Designing a minibinder against a YopX domain protein

The target, a YopX protein domain-containing protein: MRRIKFRGKRIDGKGWIRNSYTLIQDGDGTWLHDNDVEKIDENTLGRFTGLCDKSGKEIYEGDIVKGFCYEDFYTGIKGNVNAVVRWIDIYAGFMFDVGARCFHDMRDARKIEIIGNIFDNPELLATHQ

The starting binder, 63 residues long: MLTARDLARRIIKALKERGIKQVQIWIDNDPEDPNSYVVELIGFDDDSDEPVWSEVFTVPKDQ

Here is the predicted structure of the unmutated complex.
């Protein structure tokens, strides 16, 4: 089993806990550890992927990244697309989800940049399915 | 009654007092006993993501 660390958004409004190697779930709450054991919104819980973006920022599950493009087959028009970092069961791995069930391998991590996450920045997914 | 938060604080303190720094801690309700927590500790070497020891035990909530 590889070492797993977590992030989560604090329910007290004081921001995110990152780099927690402690996870507590007791039916009444989900808790992570930074300087103390703090309650987080369990819907924001995300695992570290083990990889960094092109700037050296650690990529977590639920991050939104830029650096992908596509070409429309019929028109030839090229566009940019944001991706969401997700665990994809059939690949047994973290992937960049660009929408429409299209996924990119995490080897591209050094080419992309984290621009937000799905919890703070849902507006960044306007073109995402 | 002992909360999972207070149990975690106890474990973290005990590990720090013993100089044990590279431990992953999981605490959850015991699926077989609603009056207990299940605790898993997973220990690592400083420079490795591979576990070198682990321990699983239960703790009663009515402390």
């Amino acid at each position: 089993m590889r070492r797993i660390k977590f992030r989560g958004k604090r329910i007290d409004g004081k921001g995110w806990i990152r780099n927690s190697y402690t996870l507590i779930q007791d039916g009444d709450g989900t808790w992570l550890h930074d300087n103390d054991v703090e309650k987080i919104d369990e819907n924001t819980l995300g695992r570290f992927t083990g990889l960094c973006d092109k700037s050296g920022k650690e990529i977590y599950e639920g991050d939104i990244v830029k650096g992908f493009c596509y070409e429309d087959f019929y028109t030839g028009i090229k566009g940019n697309v944001n991706a969401v970092v997700r665990w994809i069961d059939i690949y047994a791995g973290f992937m960049f989800d660009v929408g429409a069930r299209c996924f990119h391998d995490m080897r591209d991590a050094r080419k992309i940049e984290i621009i937000g996450n799905i919890f703070d920045n849902p507006e960044l997914l306007a073109t995402h399915q | 009654m002992l909360t999972a938060r207070d149990l975690a604080r106890r474990i973290i303190k005990a590990l720090k007092e013993r100089g044990i720094k590279q431990v992953q801690i999981w605490i959850d309700n015991d699926p077989e006993d609603p009056n207990s927590y299940v605790v898993e500790l997973i220990g690592f070497d400083d420079d490795s993501d591979e576990p070198v020891w682990s321990e699983v035990f239960t703790v009663p909530k009515d402390q």

The site is a patch of target strands and neighbouring loops. The binder's first strand pairs with it backbone to backbone, Ile25 and Ile27 hydrogen-bonding along target Tyr21, Leu23 and Gln25. The binder's first helix lies alongside, setting Ala8 against target Ile24 and offering Arg5 and Arg9 to an acidic patch, target Asp36 and Glu38.

All structures and binding outcomes here come from computation, not measurement. Each round makes replacements in the running best, initially the starting binder.

Round 1. If the running best acquires Ile25Tyr + Pro51Leu, which way does binding move? Result: Downward, the prediction says. Binder Ile25 sits in the paired strand against target Thr22, while Pro51, in a binder loop, only grazes target Met1. The variant cannot be placed reliably, so its contacts are unknown. A bulky tyrosine may crowd the strand pairing, though losing a rigid proline could also matter.

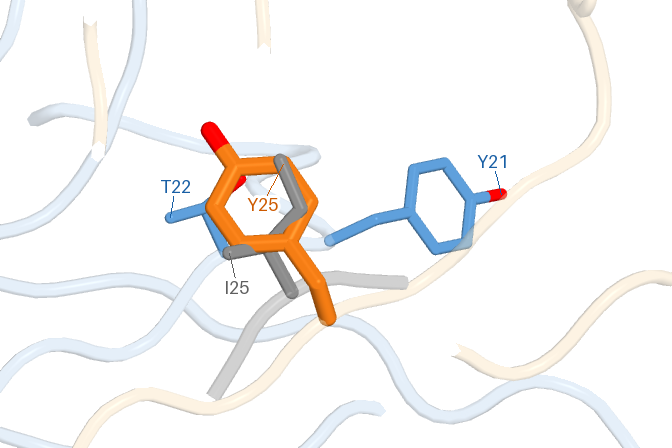
Ile25Tyr beside target Tyr21 and Thr22, with the old side chain gray, the new one orange and target residues blue. These views use one predicted model apiece and draw its polar contacts as dashes; the text follows the consensus of the predictions, so the two can differ.

Round 2. If you try Ile25Val + Ile27Ser, what outcome do you anticipate? Result: A predicted decline, with no dependable binding position. Besides pairing through their backbones, these binder isoleucines rest against target Thr22 and Ile24, respectively. Valine is shorter, and serine is small, polar and less inclined to form a strand, so together they plausibly loosen the fit.

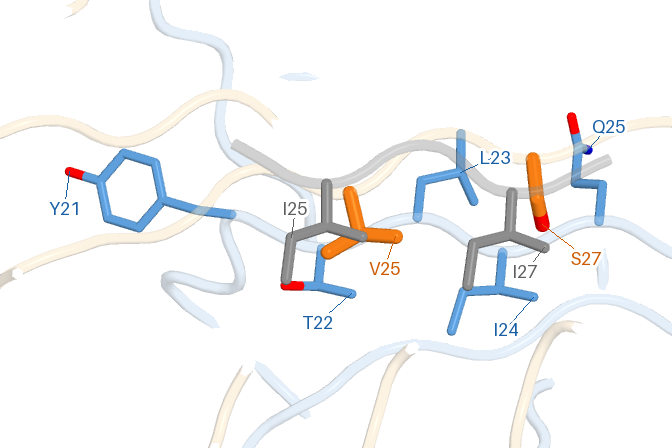
Ile25Val + Ile27Ser along the target stretch from Tyr21 to Gln25.

Round 3. What does Arg5Phe + Ile42Leu do to the strength of the complex? Result: It is predicted to weaken it. Binder Arg5 forms salt bridges with target Asp36 and Glu38, lies against Trp31 and Val37, and hydrogen-bonds to the Val37 backbone. Ile42, in the binder's second strand, meets target Met1. The variant's placement is uncertain, but phenylalanine supplies neither arginine's charge nor its hydrogen bonding, a likely cost.

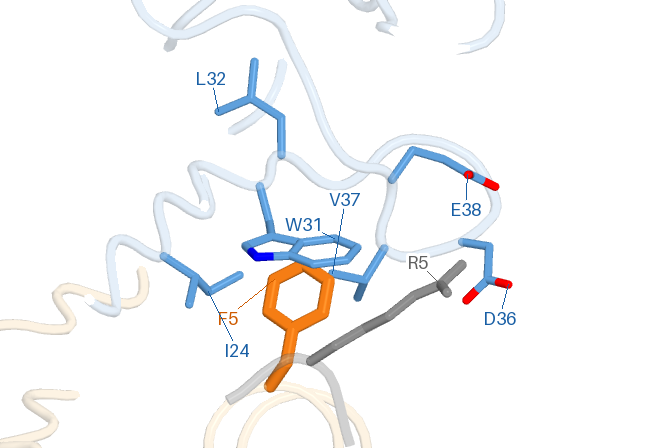
Arg5Phe, laid onto the earlier design's pose, with target Ile24, Trp31, Leu32, Asp36, Val37 and Glu38.

Round 4. Suppose the running best takes on Ala8Leu + Ile25Met + Ile27Ser: where does binding go? Result: Most likely down, by the computation. Binder Ala8 and Ile27 both touch target Ile24, and binder Ile25 touches target Thr22. No trustworthy arrangement emerges afterward. Leucine may crowd the helix while the strand loses the beta-branched side chains that favor its extended shape. The starting binder remains the running best.

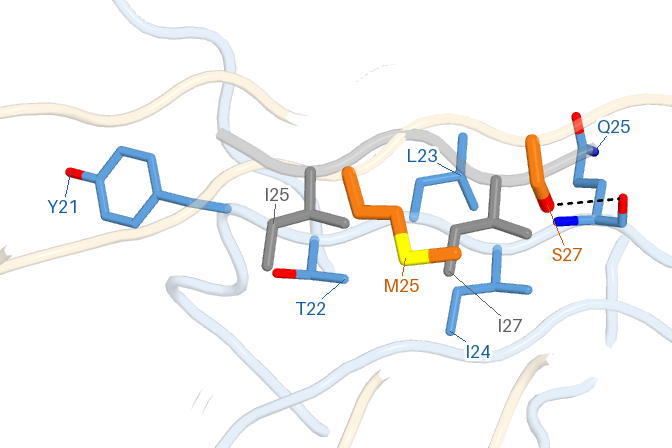
Ile25Met + Ile27Ser with target Tyr21, Thr22, Leu23, Ile24 and Gln25.

Round 5. What would you anticipate from Ile42Val alone? Result: An improvement in predicted binding, and the replacement is carried forward. Binder Ile42 rests against target Met1, whereas valine, a carbon smaller, hardly reaches it. Valine suits a strand, but the reduced contact does not itself explain the gain.

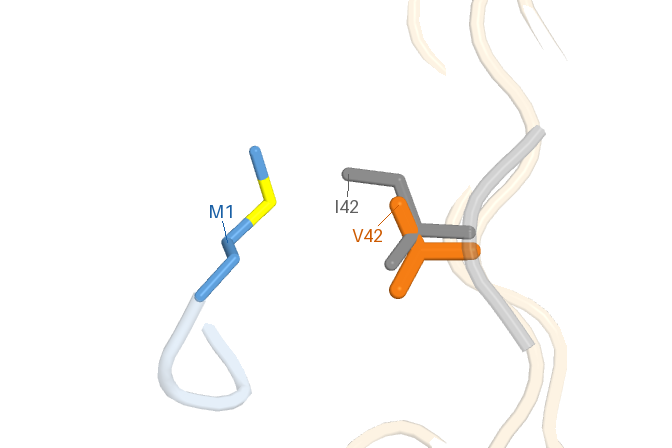
Ile42Val beside target Met1.

Round 6. What does Lys21Ser + Ser54Thr do to the complex? Result: It weakens it in the model, and the pair is dropped. Neither Lys21, in a binder loop, nor Ser54, in the third strand, keeps a hold on the target, and the variant's position is unresolved. The contacts offer no explanation.

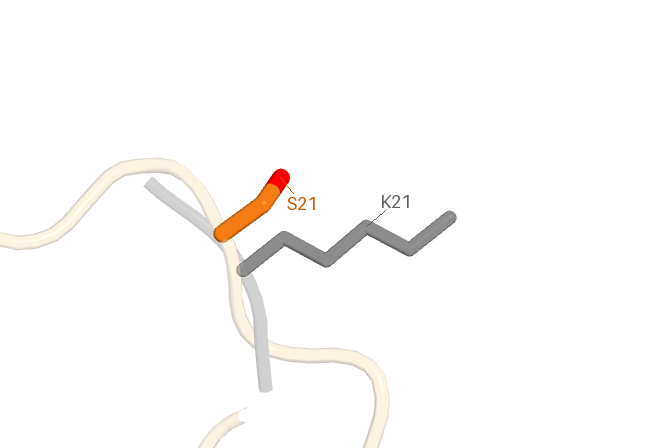
Lys21Ser, with no target residue near enough to draw.

Round 7. If the running best acquires Gln22Val + Trp26Phe, which way does binding move? Result: Probably nowhere; the prediction stays about flat, and neither is kept. In the binder's first strand, position 22 trades a hydrogen bond to target Arg3 for packing against it. Phe26 retains tryptophan's contacts with target Phe6 and Leu23 but loses Ile4. Binder Asp49 also gains a salt bridge to target Arg3, so gains and losses may cancel.

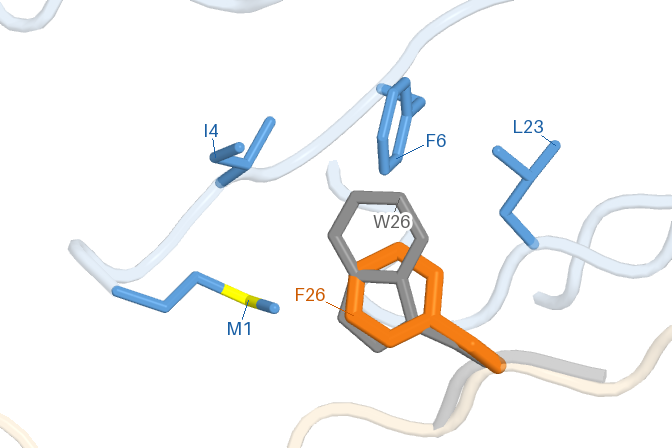
Trp26Phe among target Met1, Ile4, Phe6 and Leu23.

Round 8. If you try Arg9Gln + Ile12Met + Ser48Ala, what do you expect? Result: A steep decline in predicted binding. On the binder's helix, Arg9 forms a salt bridge with target Asp36 and Ile12 leans on target His33; binder loop residue Ser48 merely brushes target Arg3. The variant has no reliable placement. Neutral glutamine cannot keep the salt bridge, and flexible methionine may fit less snugly, but their effects cannot be separated.

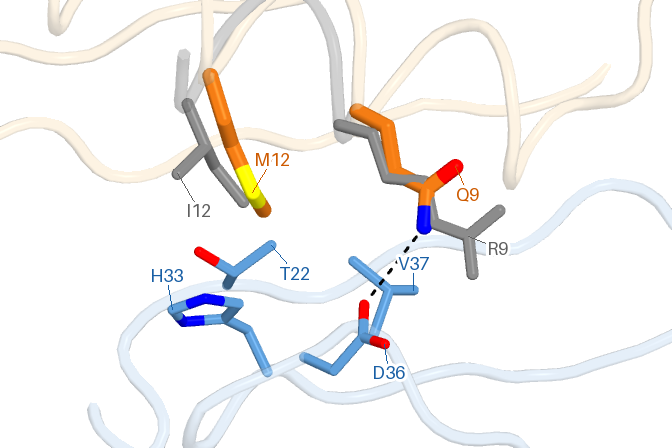
Arg9Gln + Ile12Met with target Thr22, His33, Asp36 and Val37.

Round 9. How does Ile25Val + Asp47Ser + Ser48Leu affect the strength of the complex? Result: It is predicted to weaken it greatly, leaving the geometry uncertain. Binder loop residues Asp47 and Ser48 have little or no contact to lose, whereas Ile25 lies against target Thr22. Every variant that alters Ile25 has fared worse, which suggests isoleucine fits well there, although it never changes alone.

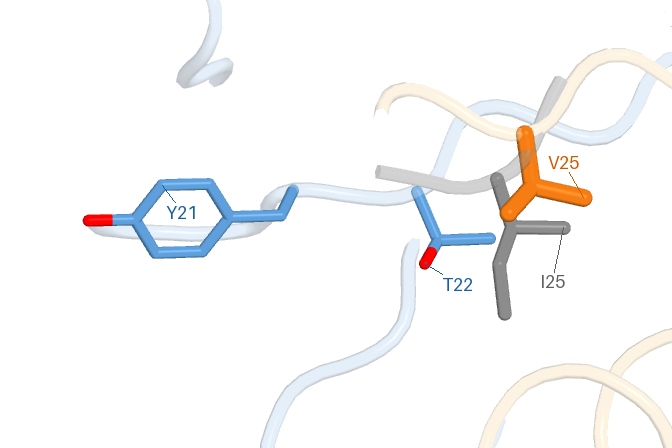
Ile25Val beside target Tyr21 and Thr22.

Round 10. Give the running best Gln24Leu + Trp26Phe + Asp28Asn: where does binding move? Result: Upward in the prediction, and all three first-strand replacements are kept. Binder Leu24 gives up glutamine's hydrogen bond to the target Ile4 backbone, but still touches Ile4 and adds Tyr21. Binder Phe26 again holds target Phe6 and Leu23 while losing Ile4. Binder Asn28 only skims target Gln25, and no longer Asp26. More nonpolar contact and less negative charge near that aspartate could both help.

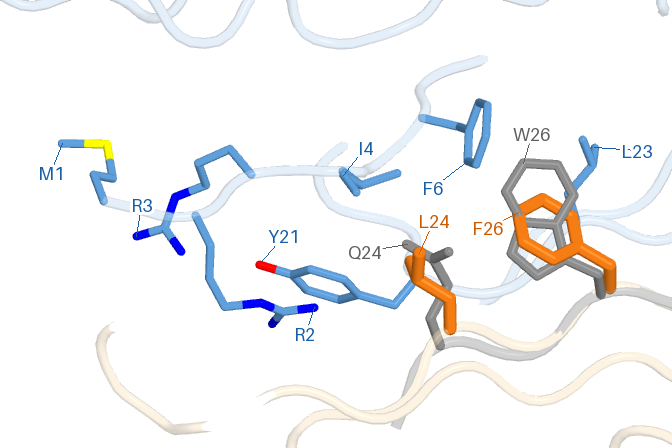
Gln24Leu + Trp26Phe with target Met1, Arg2, Arg3, Ile4, Phe6, Tyr21 and Leu23.

Round 11. What outcome would you anticipate for Ile12Glu + Asp49Thr? Result: A large predicted decline. Beforehand, binder Ile12 sits against target His33, and binder loop residue Asp49 against target Arg2; afterward, the model cannot settle on an arrangement. Glutamate replaces a nonpolar contact with negative charge on a helix that faces acidic target residues, a plausible penalty, though the loop change may contribute.

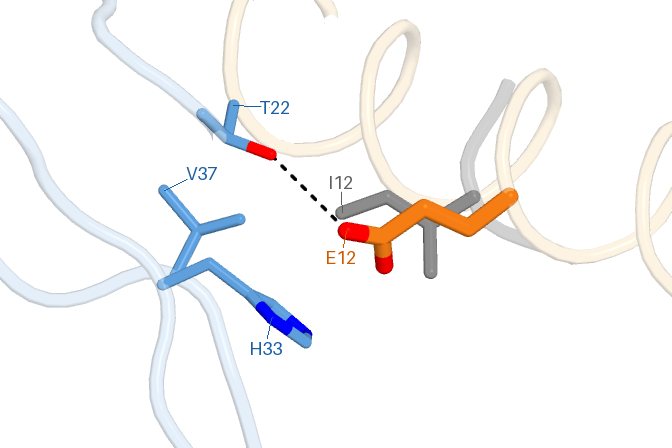
Ile12Glu with target Thr22, His33 and Val37.

Round 12. What does Lys21Ser + Asn29Ile do to the strength of the complex? Result: It strengthens the modelled complex, and both are carried forward. Binder position 21 makes no lasting contact before or after. In the first strand, Ile29 loses asparagine's hydrogen bond to the target Asp26 backbone but stays against that residue. These contacts leave the gain unexplained. Lys21Ser also appears in the unsuccessful round 6, so a pair's outcome is no verdict on each member.

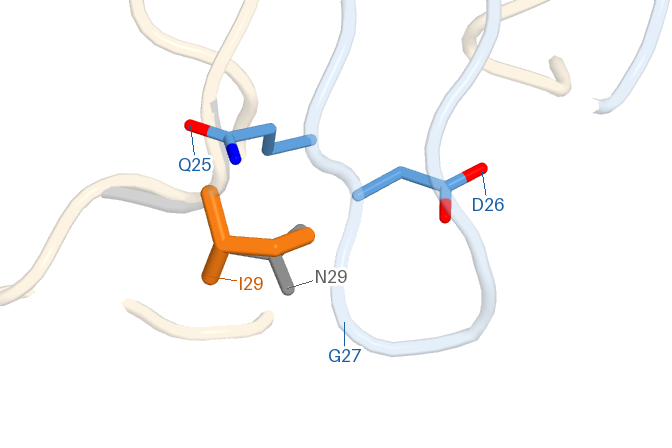
Asn29Ile beside target Gln25, Asp26 and Gly27.

Round 13. If the running best acquires Phe44Ser + Ser48Asp, which way does binding go? Result: Sharply downward, by prediction. Phe44, in the binder's second strand, has no persistent contact at this stage, and serine there adds a hydrogen bond to target Arg2. However, target Arg3 loses a backbone hydrogen bond with binder position 48 and its hydrogen bond with binder Gln22, while gaining a salt bridge with binder Asp49. The new polar contacts apparently fail to compensate, and removing phenylalanine might also loosen the binder's fold.

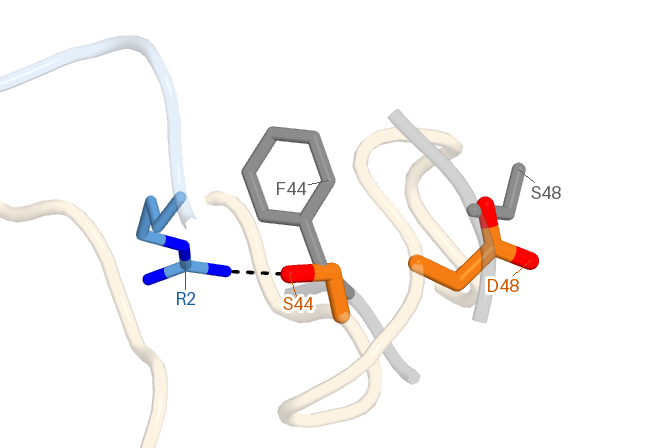
Phe44Ser + Ser48Asp with target Arg2.

Round 14. If you try Ala4Thr + Gln22Val, what do you anticipate? Result: A predicted improvement, and both are kept. On the binder's helix, Thr4 preserves alanine's contact with target Asp26 and adds a hydrogen bond. Binder Val22 abandons the hydrogen bond to target Arg3 and nestles against Ile4 and Tyr21. The whole binder shifts: its Val23 takes over from Ile25 in pairing with target Tyr21, its Leu24 leaves target Ile4 and Tyr21, and its Arg9 and Ile12 reach target Val37 and Thr22, respectively. Since the round 7 pair containing Gln22Val is neutral, the gain may depend on Thr4 or on the changed surroundings.

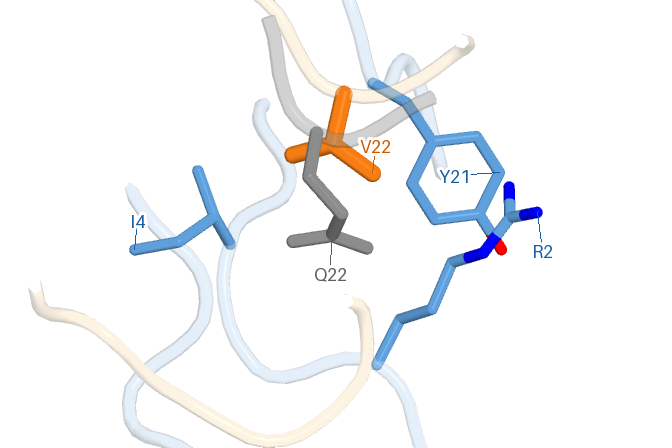
Gln22Val, with the old binder laid onto the new pose, beside target Arg2, Ile4 and Tyr21.

Round 15. What does Lys16Ala + Val22Asn do to the complex? Result: It is predicted to weaken it severely. Position 16, on the binder's helix, holds no regular contact in either form. Binder Asn22 hydrogen-bonds to the backbones of target Ile4 and Tyr21 and still rests on Tyr21, but loses valine's packing against Ile4. In this pose, nonpolar contact may be worth more than hydrogen bonds that an amide must shed water to make.

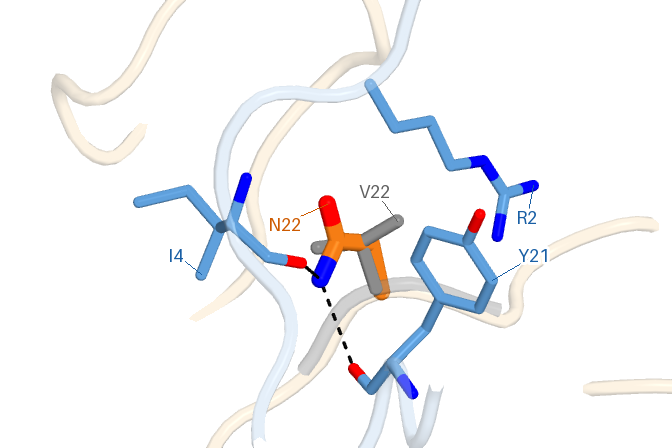
Val22Asn with target Arg2, Ile4 and Tyr21.

Round 16. Suppose the running best acquires Asp30Asn + Asn35Asp + Ser54Thr: where does binding move? Result: Probably nowhere, as computed, so the running best stands. Binder loop positions 30 and 35 and strand position 54 do not engage the target consistently, before or after, which fits the flat outcome.

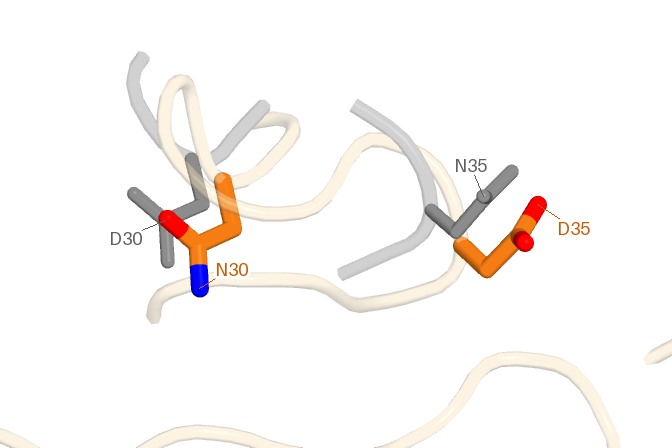
Asp30Asn + Asn35Asp, with no target residue close enough to show.

Round 17. What would you expect from Ile11Val + Pro60Ser? Result: Essentially no change in predicted binding, and neither is kept. Position 11 is in the binder's first helix and position 60 in its third strand. Neither the old nor the new side chains maintain contact with the target, which probably explains the tolerance.

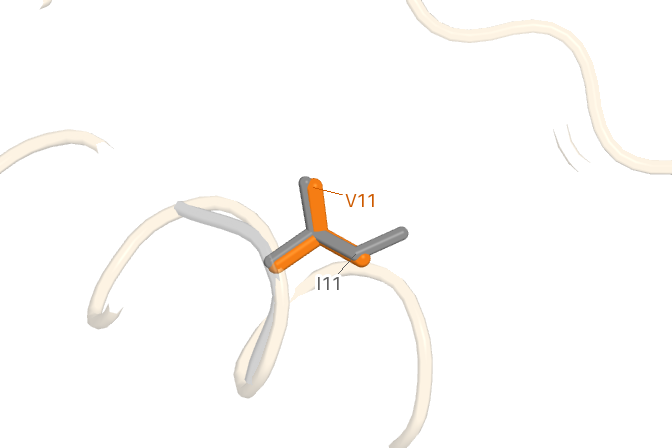
Ile11Val, with no target residue within drawing range.

The best design overall comes from round 14 and is predicted to bind far better than the start, with a confidently modelled interface. It carries Ala4Thr + Lys21Ser + Gln22Val + Gln24Leu + Trp26Phe + Asp28Asn + Asn29Ile + Ile42Val.

Its sequence: MLTTRDLARRIIKALKERGISVVLIFINIDPEDPNSYVVELVGFDDDSDEPVWSEVFTVPKDQ

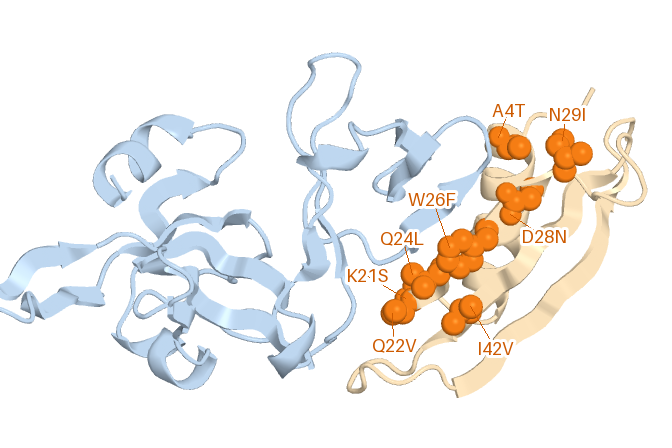
The whole final complex, target pale blue and binder pale orange, with side chains that differ from the start as orange spheres.

So what does this target want from a binder? The predictions favor, first, a nonpolar strand paired with target Tyr21, Leu23 and Gln25. In the final model, binder Val23, Ile25 and Ile27 provide that pairing, all of them beta-branched. Between them, binder Val22 covers target Ile4 and Tyr21, binder Leu24 meets target Phe6 and Leu23, and binder Phe26 lies against target Gln25.

Second, they favor a helix that matches the acidic patch, with binder Arg5 bridging to target Asp36 and Glu38, and binder Arg9 to Asp36. That helix also offers a hydrogen-bonding Thr4 to target Asp26, a small Ala8 to target Ile24 and Val37, and a nonpolar Ile12 to target Thr22 and His33. At the margin, binder Ser21 and Asp46 engage target Arg2, binder Asp49 forms a salt bridge with target Arg47, and binder Phe44 touches target Ile4.

The predictions disfavor removing the binder's helix arginines at 5 and 9, replacing Ile12 or Ile25, and putting serine at 27 or 44 or asparagine at 22. Each warning is an inference from replacements made in combination. Against this target, an added hydrogen bond is no assurance of better predicted binding, particularly when nonpolar contact is given up to make it.